User: A phenylalanine sits on a strand of my target, the RQC P-site tRNA stabilizing factor from Bacillota, near a loop rich in arginine and lysine. How does an 88-residue minibinder meet this site?

Target: MRVDKFLKNSRIIKRRSVAKEACDSQRVMVNGKAAKAGTELAVGDRIDIEFGNSSISVIVDALLDSAKKDDAASMYHAIN

Starting binder: NEEVRKELRKIIEYLKQIIEELKKENPDFVKIFRLLNKAMDFKISEKFDRLLIQFFQTGDVEKTLKISKKLLAVAEEVLEEEEEEESQ

In silico complex, binder last:
Amino acid sequence: MRVDKFLKNSRIIKRRSVAKEACDSQRVMVNGKAAKAGTELAVGDRIDIEFGNSSISVIVDALLDSAKKDDAASMYHAIN
Amino acid sequence: NEEVRKELRKIIEYLKQIIEELKKENPDFVKIFRLLNKAMDFKISEKFDRLLIQFFQTGDVEKTLKISKKLLAVAEEVLEEEEEEESQ
């Protein structure tokens, strides 16, 4: 699953255009490497999102192809 | 419509909290990100979404504060338009 789609489906970044821009601005890391919008994810991958002078870190728990609200929280857990 | 005005008022409150946090000596950007994501629950306008993109283009607290104030102004303008339509 592409990281930009994952961010939208998981509702971490609820606008796909904003998720793509976060990747294009090098604000999204996958396993410590800058990710492109099209970077493929696997379960267990670490995603770091830079925002301002801080970062938000999550672990991929599931790659759900549905954008349903009820499923979004099960796709990841935070590791702050 | 009352549901739309309710959502707009929630987003305005989130944006006000973002602005107040950004004025602090050590802003909590985790809190700011969570508030911003809640503000994305309801689509306000294309102009609002273009401003959201700018949040991720900058790492500068001062620029982030300016963008947050612009987001607040757009949300308040849309709420005023909704209230004027209701008053007719």

Model: Every structure and binding effect here is a computed prediction, with no measurement behind it. The binder's second and third helices cover that phenylalanine, target F51, and reach the target's loop at K14 and R15 and its helix from S17 to A22. Each trial is compared with the template, the best design so far.

User: What happens with V to Y at position 30, D to W at 41 and F to W at 56?

Model: Binder V30 grazes target S55 and I56, D41 forms a salt bridge with target K14, and F56 rests against target I13, V18, A22 and F51. The trial is expected to hurt badly. No reliable pose emerges, perhaps because three bulkier side chains crowd the interface.

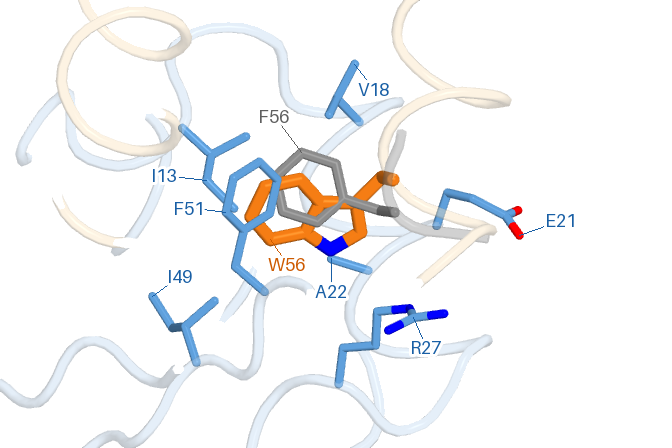
F to W at 56 near target V18, A22 and F51, with the old side chain gray, the new one orange and the target blue. Only one of the repeated predictions is pictured each time, with dashes for its possible hydrogen bonds; the text follows the consensus of the predictions, so the two can differ.

User: And V to T at 30, F to Q at 42 and K to Y at 43?

Model: Binder V30 skims the target's strand, while in the binder's loop F42 brushes target R15 and K43 lies against it. These mutations are expected to hurt. The binder's placement becomes uncertain, leaving no contacts to explain why.

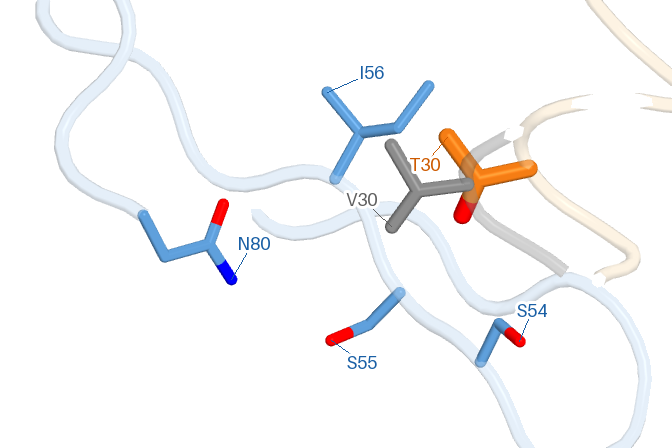
V to T at 30, beside target S54, S55 and I56.

User: What about F to L at both 48 and 56?

Model: Both lie in the third helix, where F48 has no lasting target contact and F56 fills the hydrophobic patch around target A22. The pair is expected to help and becomes the template. L56 keeps target A22, F51 and a backbone hydrogen bond to R27, while binder V30 gains target F51, S54 and S55. Some other packing is lost, but the smaller side chains may let the helices settle better.

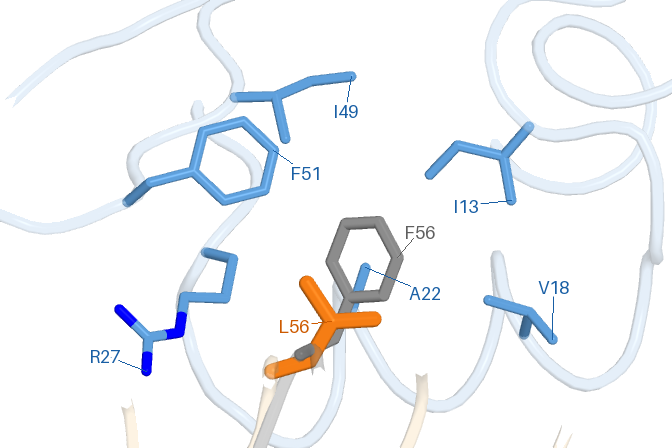
F to L at 56, among target V18, A22, R27 and F51.

User: Suppose M goes to F at 40 and Q to F at 57?

Model: Binder M40 leans on target R15, and Q57 hydrogen-bonds to target E21. This is expected to hurt. F40 keeps the old contacts, but F57 moves to target A22 and F51. A ring cannot replace the hydrogen bond to E21, which may be the cost.

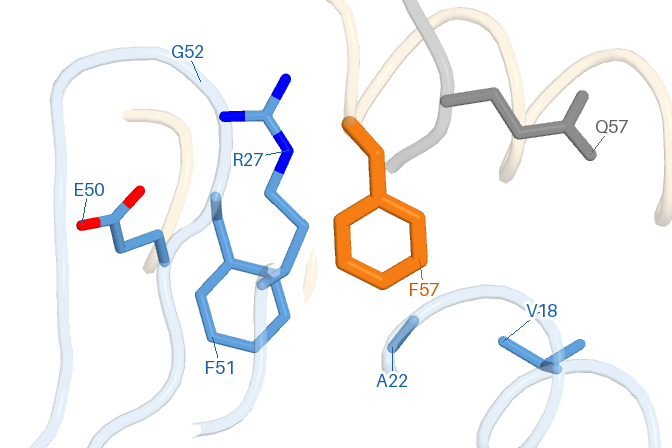
Q to F at 57, superimposed near target A22, R27 and F51.

User: Does T to E at 58 matter?

Model: Binder T58, ending the third helix, only brushes target R27. The mutation is expected to hurt. E58 finds no steady partner, and amid several shifts binder L56 loses target A22. The contacts offer no clear cause.

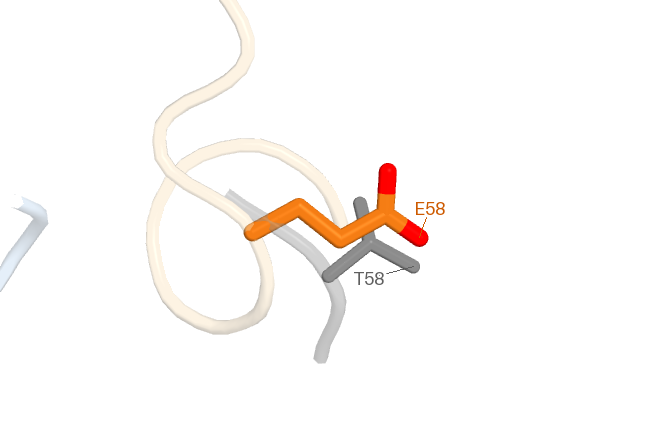
T to E at binder position 58.

User: How about M to A at 40, D to E at 49 and I to K at 53?

Model: Binder M40 and D49 both touch target R15, D49 through a salt bridge, and I53 sits against target V18 and E21. Together they are expected to help, so all three enter the template. A40 keeps a backbone hydrogen bond to R15. E49 retains the bridge, adds a hydrogen bond to target S17 and touches V18, while K53 lies along S17, V18 and E21. Glutamate's longer reach and lysine's charge near E21 plausibly contribute, though neither is isolated.

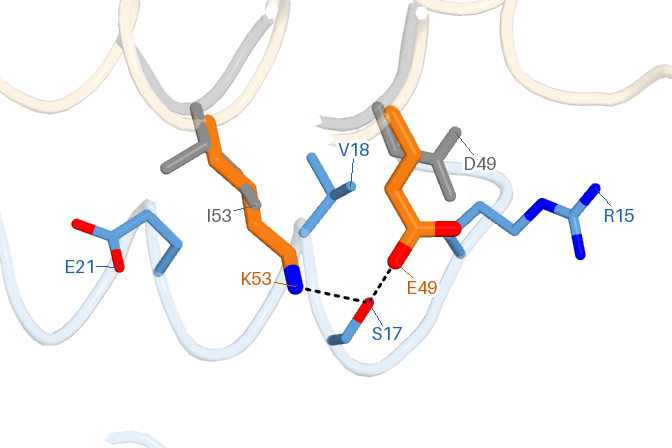
D to E at 49 and I to K at 53, facing target R15, S17, V18 and E21.

User: And G to M at 59?

Model: Binder G59, in the loop after the third helix, scarcely meets target R27. Methionine is expected to help and is carried forward. It settles against target R27 and F51, probably covering surface that glycine, with no side chain, leaves open.

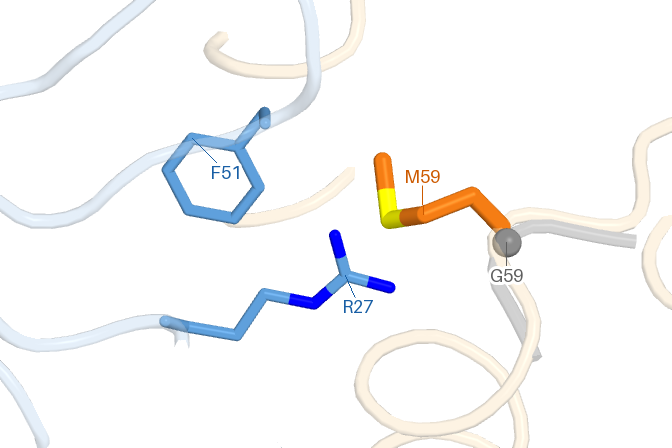
G to M at 59, with target R27 and F51.

User: What of E to N at 3, E to A at 20 and A to E at 73?

Model: These sit in the binder's first and fourth helices, without steady target contacts. They are expected to make little difference. The replacements also stay clear, and the template stands.

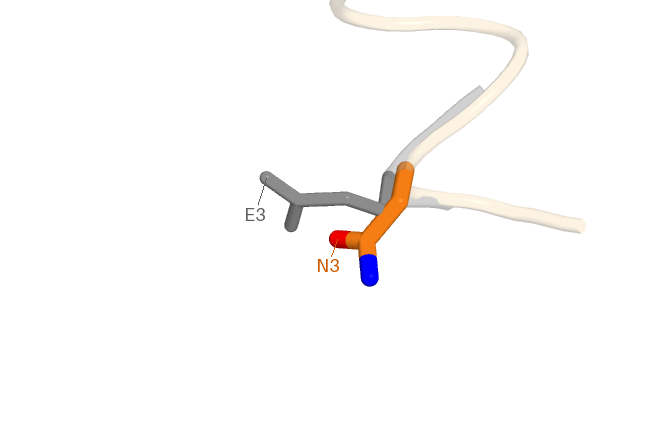
E to N at binder position 3.

User: What follows from N to L at 37, E to N at 49 and Q to F at 57?

Model: Binder N37 hydrogen-bonds to the backbone of target I12 and K14, E49 pairs with target R15, and Q57 bonds to target E21. Expect this to hurt greatly. The modelled binder docks differently, with L37 on target R27, N49 at target N53 and F57 on target I12 and I56. Losing those polar anchors together probably frees it to move.

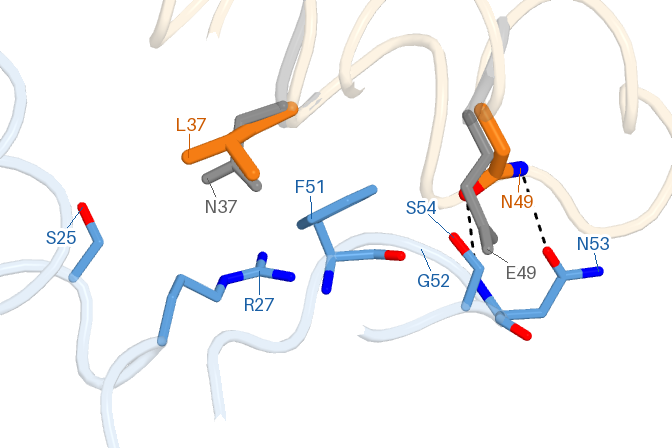
E to N at 49 and N to L at 37, superimposed near target R27, F51 and N53.

User: And R to E at 34, D to W at 41 and L to K at 56?

Model: Binder R34 touches target I56, D41 contacts target K14 and R15, and L56 covers target A22. The combination is expected to hurt severely, and it yields no dependable pose. A charge in the hydrophobic patch and a lost acid beside the basic loop are both suspects.

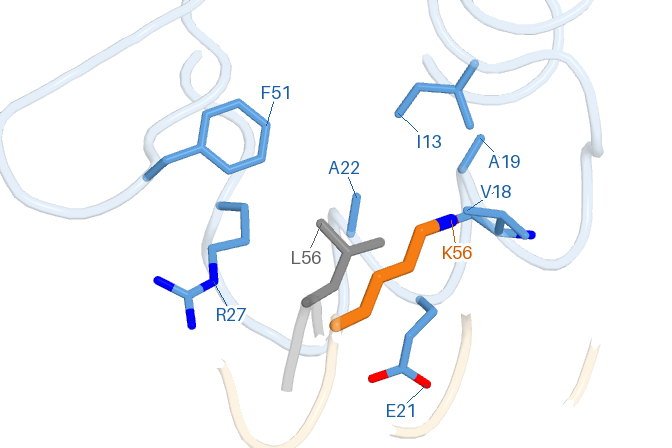
L to K at 56, superimposed near target V18, A22 and F51.

User: What does E to L at 2 do?

Model: Binder E2 lies away from the interface. No real change is expected, and leucine likewise stays off the target.

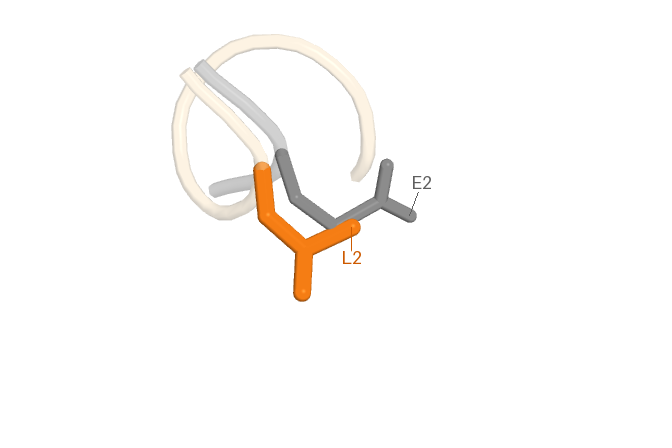
E to L at binder position 2.

User: How do E to A at 20, E to S at 49 and R to E at 50 fare?

Model: Of these binder residues, only E49 holds the target, at R15, S17 and V18. The trial is expected to hurt a great deal. Short, uncharged S49 barely reaches those partners, and binder R34 loses target I56. The missing salt bridge is the likeliest cause, though E50 could contribute.

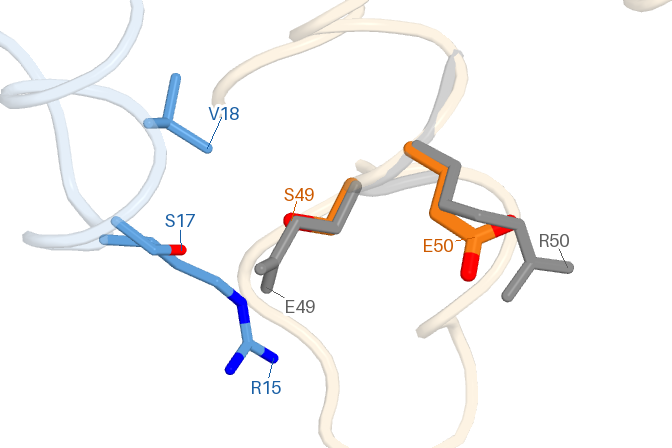
E to S at 49 and R to E at 50, near target R15, S17 and V18.

User: What about Q to R at 57?

Model: Binder Q57 hydrogen-bonds to target E21. Arginine is expected to leave binding about the same, so glutamine stays. R57 forms a salt bridge with E21, suggesting that either long polar side chain serves.

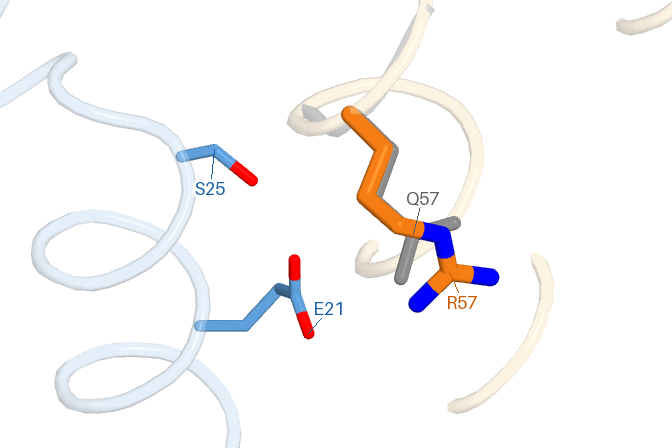
Q to R at 57, with target E21 and S25.

User: And F to W at 29, K to R at 38 and E to R at 49?

Model: Binder F29 rests on target F51, K38 grazes target K14, and E49 pairs with target R15. These are expected to hurt sharply. No trustworthy pose remains, and repulsion between the new R49 and target R15 is a plausible reason.

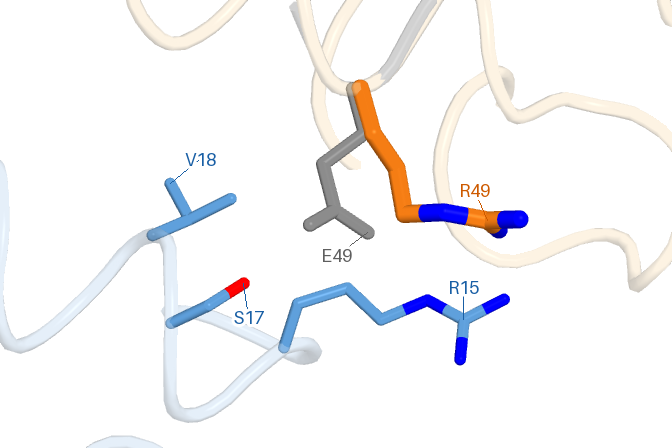
E to R at 49, superimposed near target R15, S17 and V18.

User: Suppose F goes to I at 33 and K to N at 53?

Model: Binder F33 nestles among target I13, F51 and I56, while K53 runs along the target's helix. The pair is expected to hurt heavily. Docking becomes uncertain, possibly because both smaller side chains leave gaps.

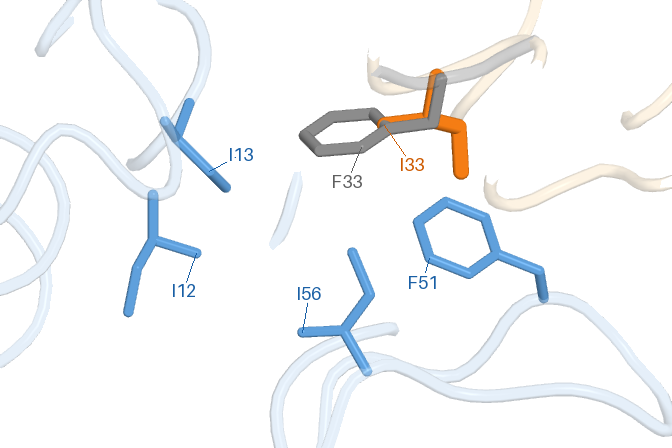
F to I at 33, superimposed near target I12, I13, F51 and I56.

User: Does Q to M at 17 register?

Model: Binder Q17, in the first helix, has no regular target contact. The mutation is expected to be neutral, and methionine gains no partner.

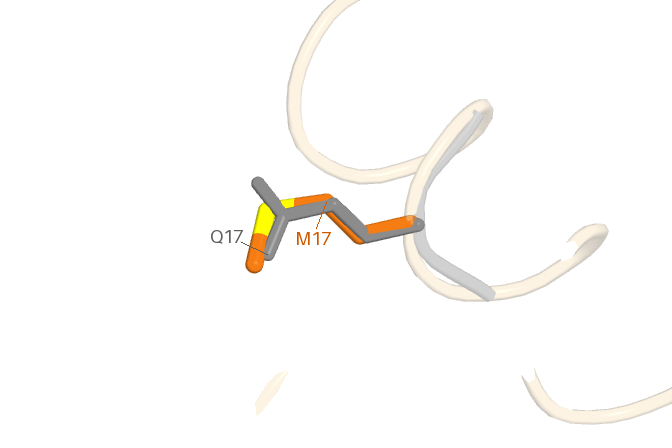
Q to M at binder position 17.

User: What about F to L at 29, D to F at 41 and E to K at 49?

Model: Binder F29 meets target F51, while D41 and E49 flank target K14 and R15. This is expected to hurt considerably, with no convincing pose. Removing both acids and adding a lysine probably suits that positive loop poorly.

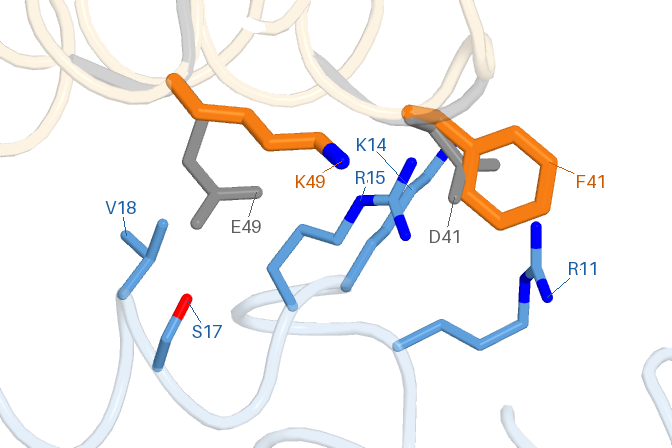
E to K at 49 and D to F at 41, superimposed near target K14, R15 and S17.

User: And F to D at 42 with L to V at 56?

Model: Binder F42 makes a backbone hydrogen bond to target R15, and L56 covers target A22. The mutations are expected to hurt. Both contacts survive, and binder D41 gains a salt bridge to target K14, but E49 loses target V18 and Q57 loses its hydrogen bond to E21. Shorter valine may shift the third helix.

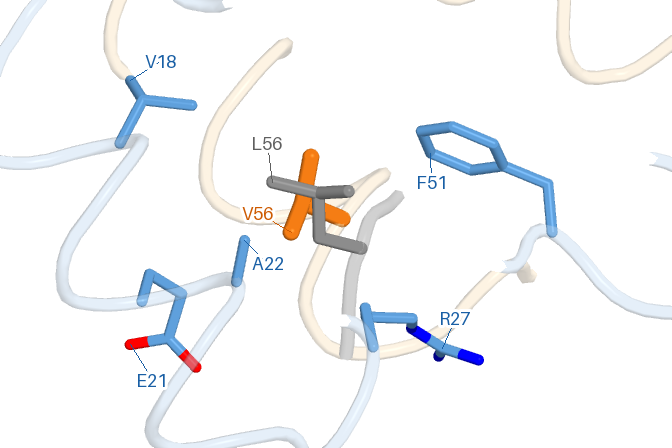
L to V at 56, among target V18, E21, A22 and R27.

User: Which design comes out best, and what does this target want?

Model: The best carries A40, L48, E49, K53, L56 and M59. It is predicted to bind far better than the start, with a confidently modelled interface.

Final binder: NEEVRKELRKIIEYLKQIIEELKKENPDFVKIFRLLNKAADFKISEKLERLLKQFLQTMDVEKTLKISKKLLAVAEEVLEEEEEEESQ

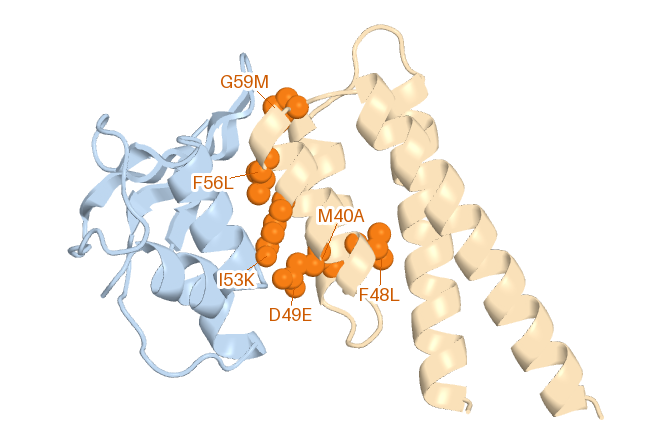
The final complex, with the target pale blue, the binder pale orange and the mutated side chains as orange spheres.

The predictions favor hydrophobic cover for target F51 from binder F29, V30, F33 and M59, with leucine at 56 over target A22. The target's basic loop is best met by binder N37 bonding to its backbone and by acids at 41 and 49, especially a glutamate at 49 that reaches target R15 and S17. Near target E21, they favor lysine at binder 53 and glutamine or arginine at 57.

They disfavor glutamate at 58 and, judging from combined mutations, neutral or positive residues at 49, aromatics at 41 or 57, and tryptophan, lysine or valine at 56. Mutations confined to positions away from the interface offer no predicted gain.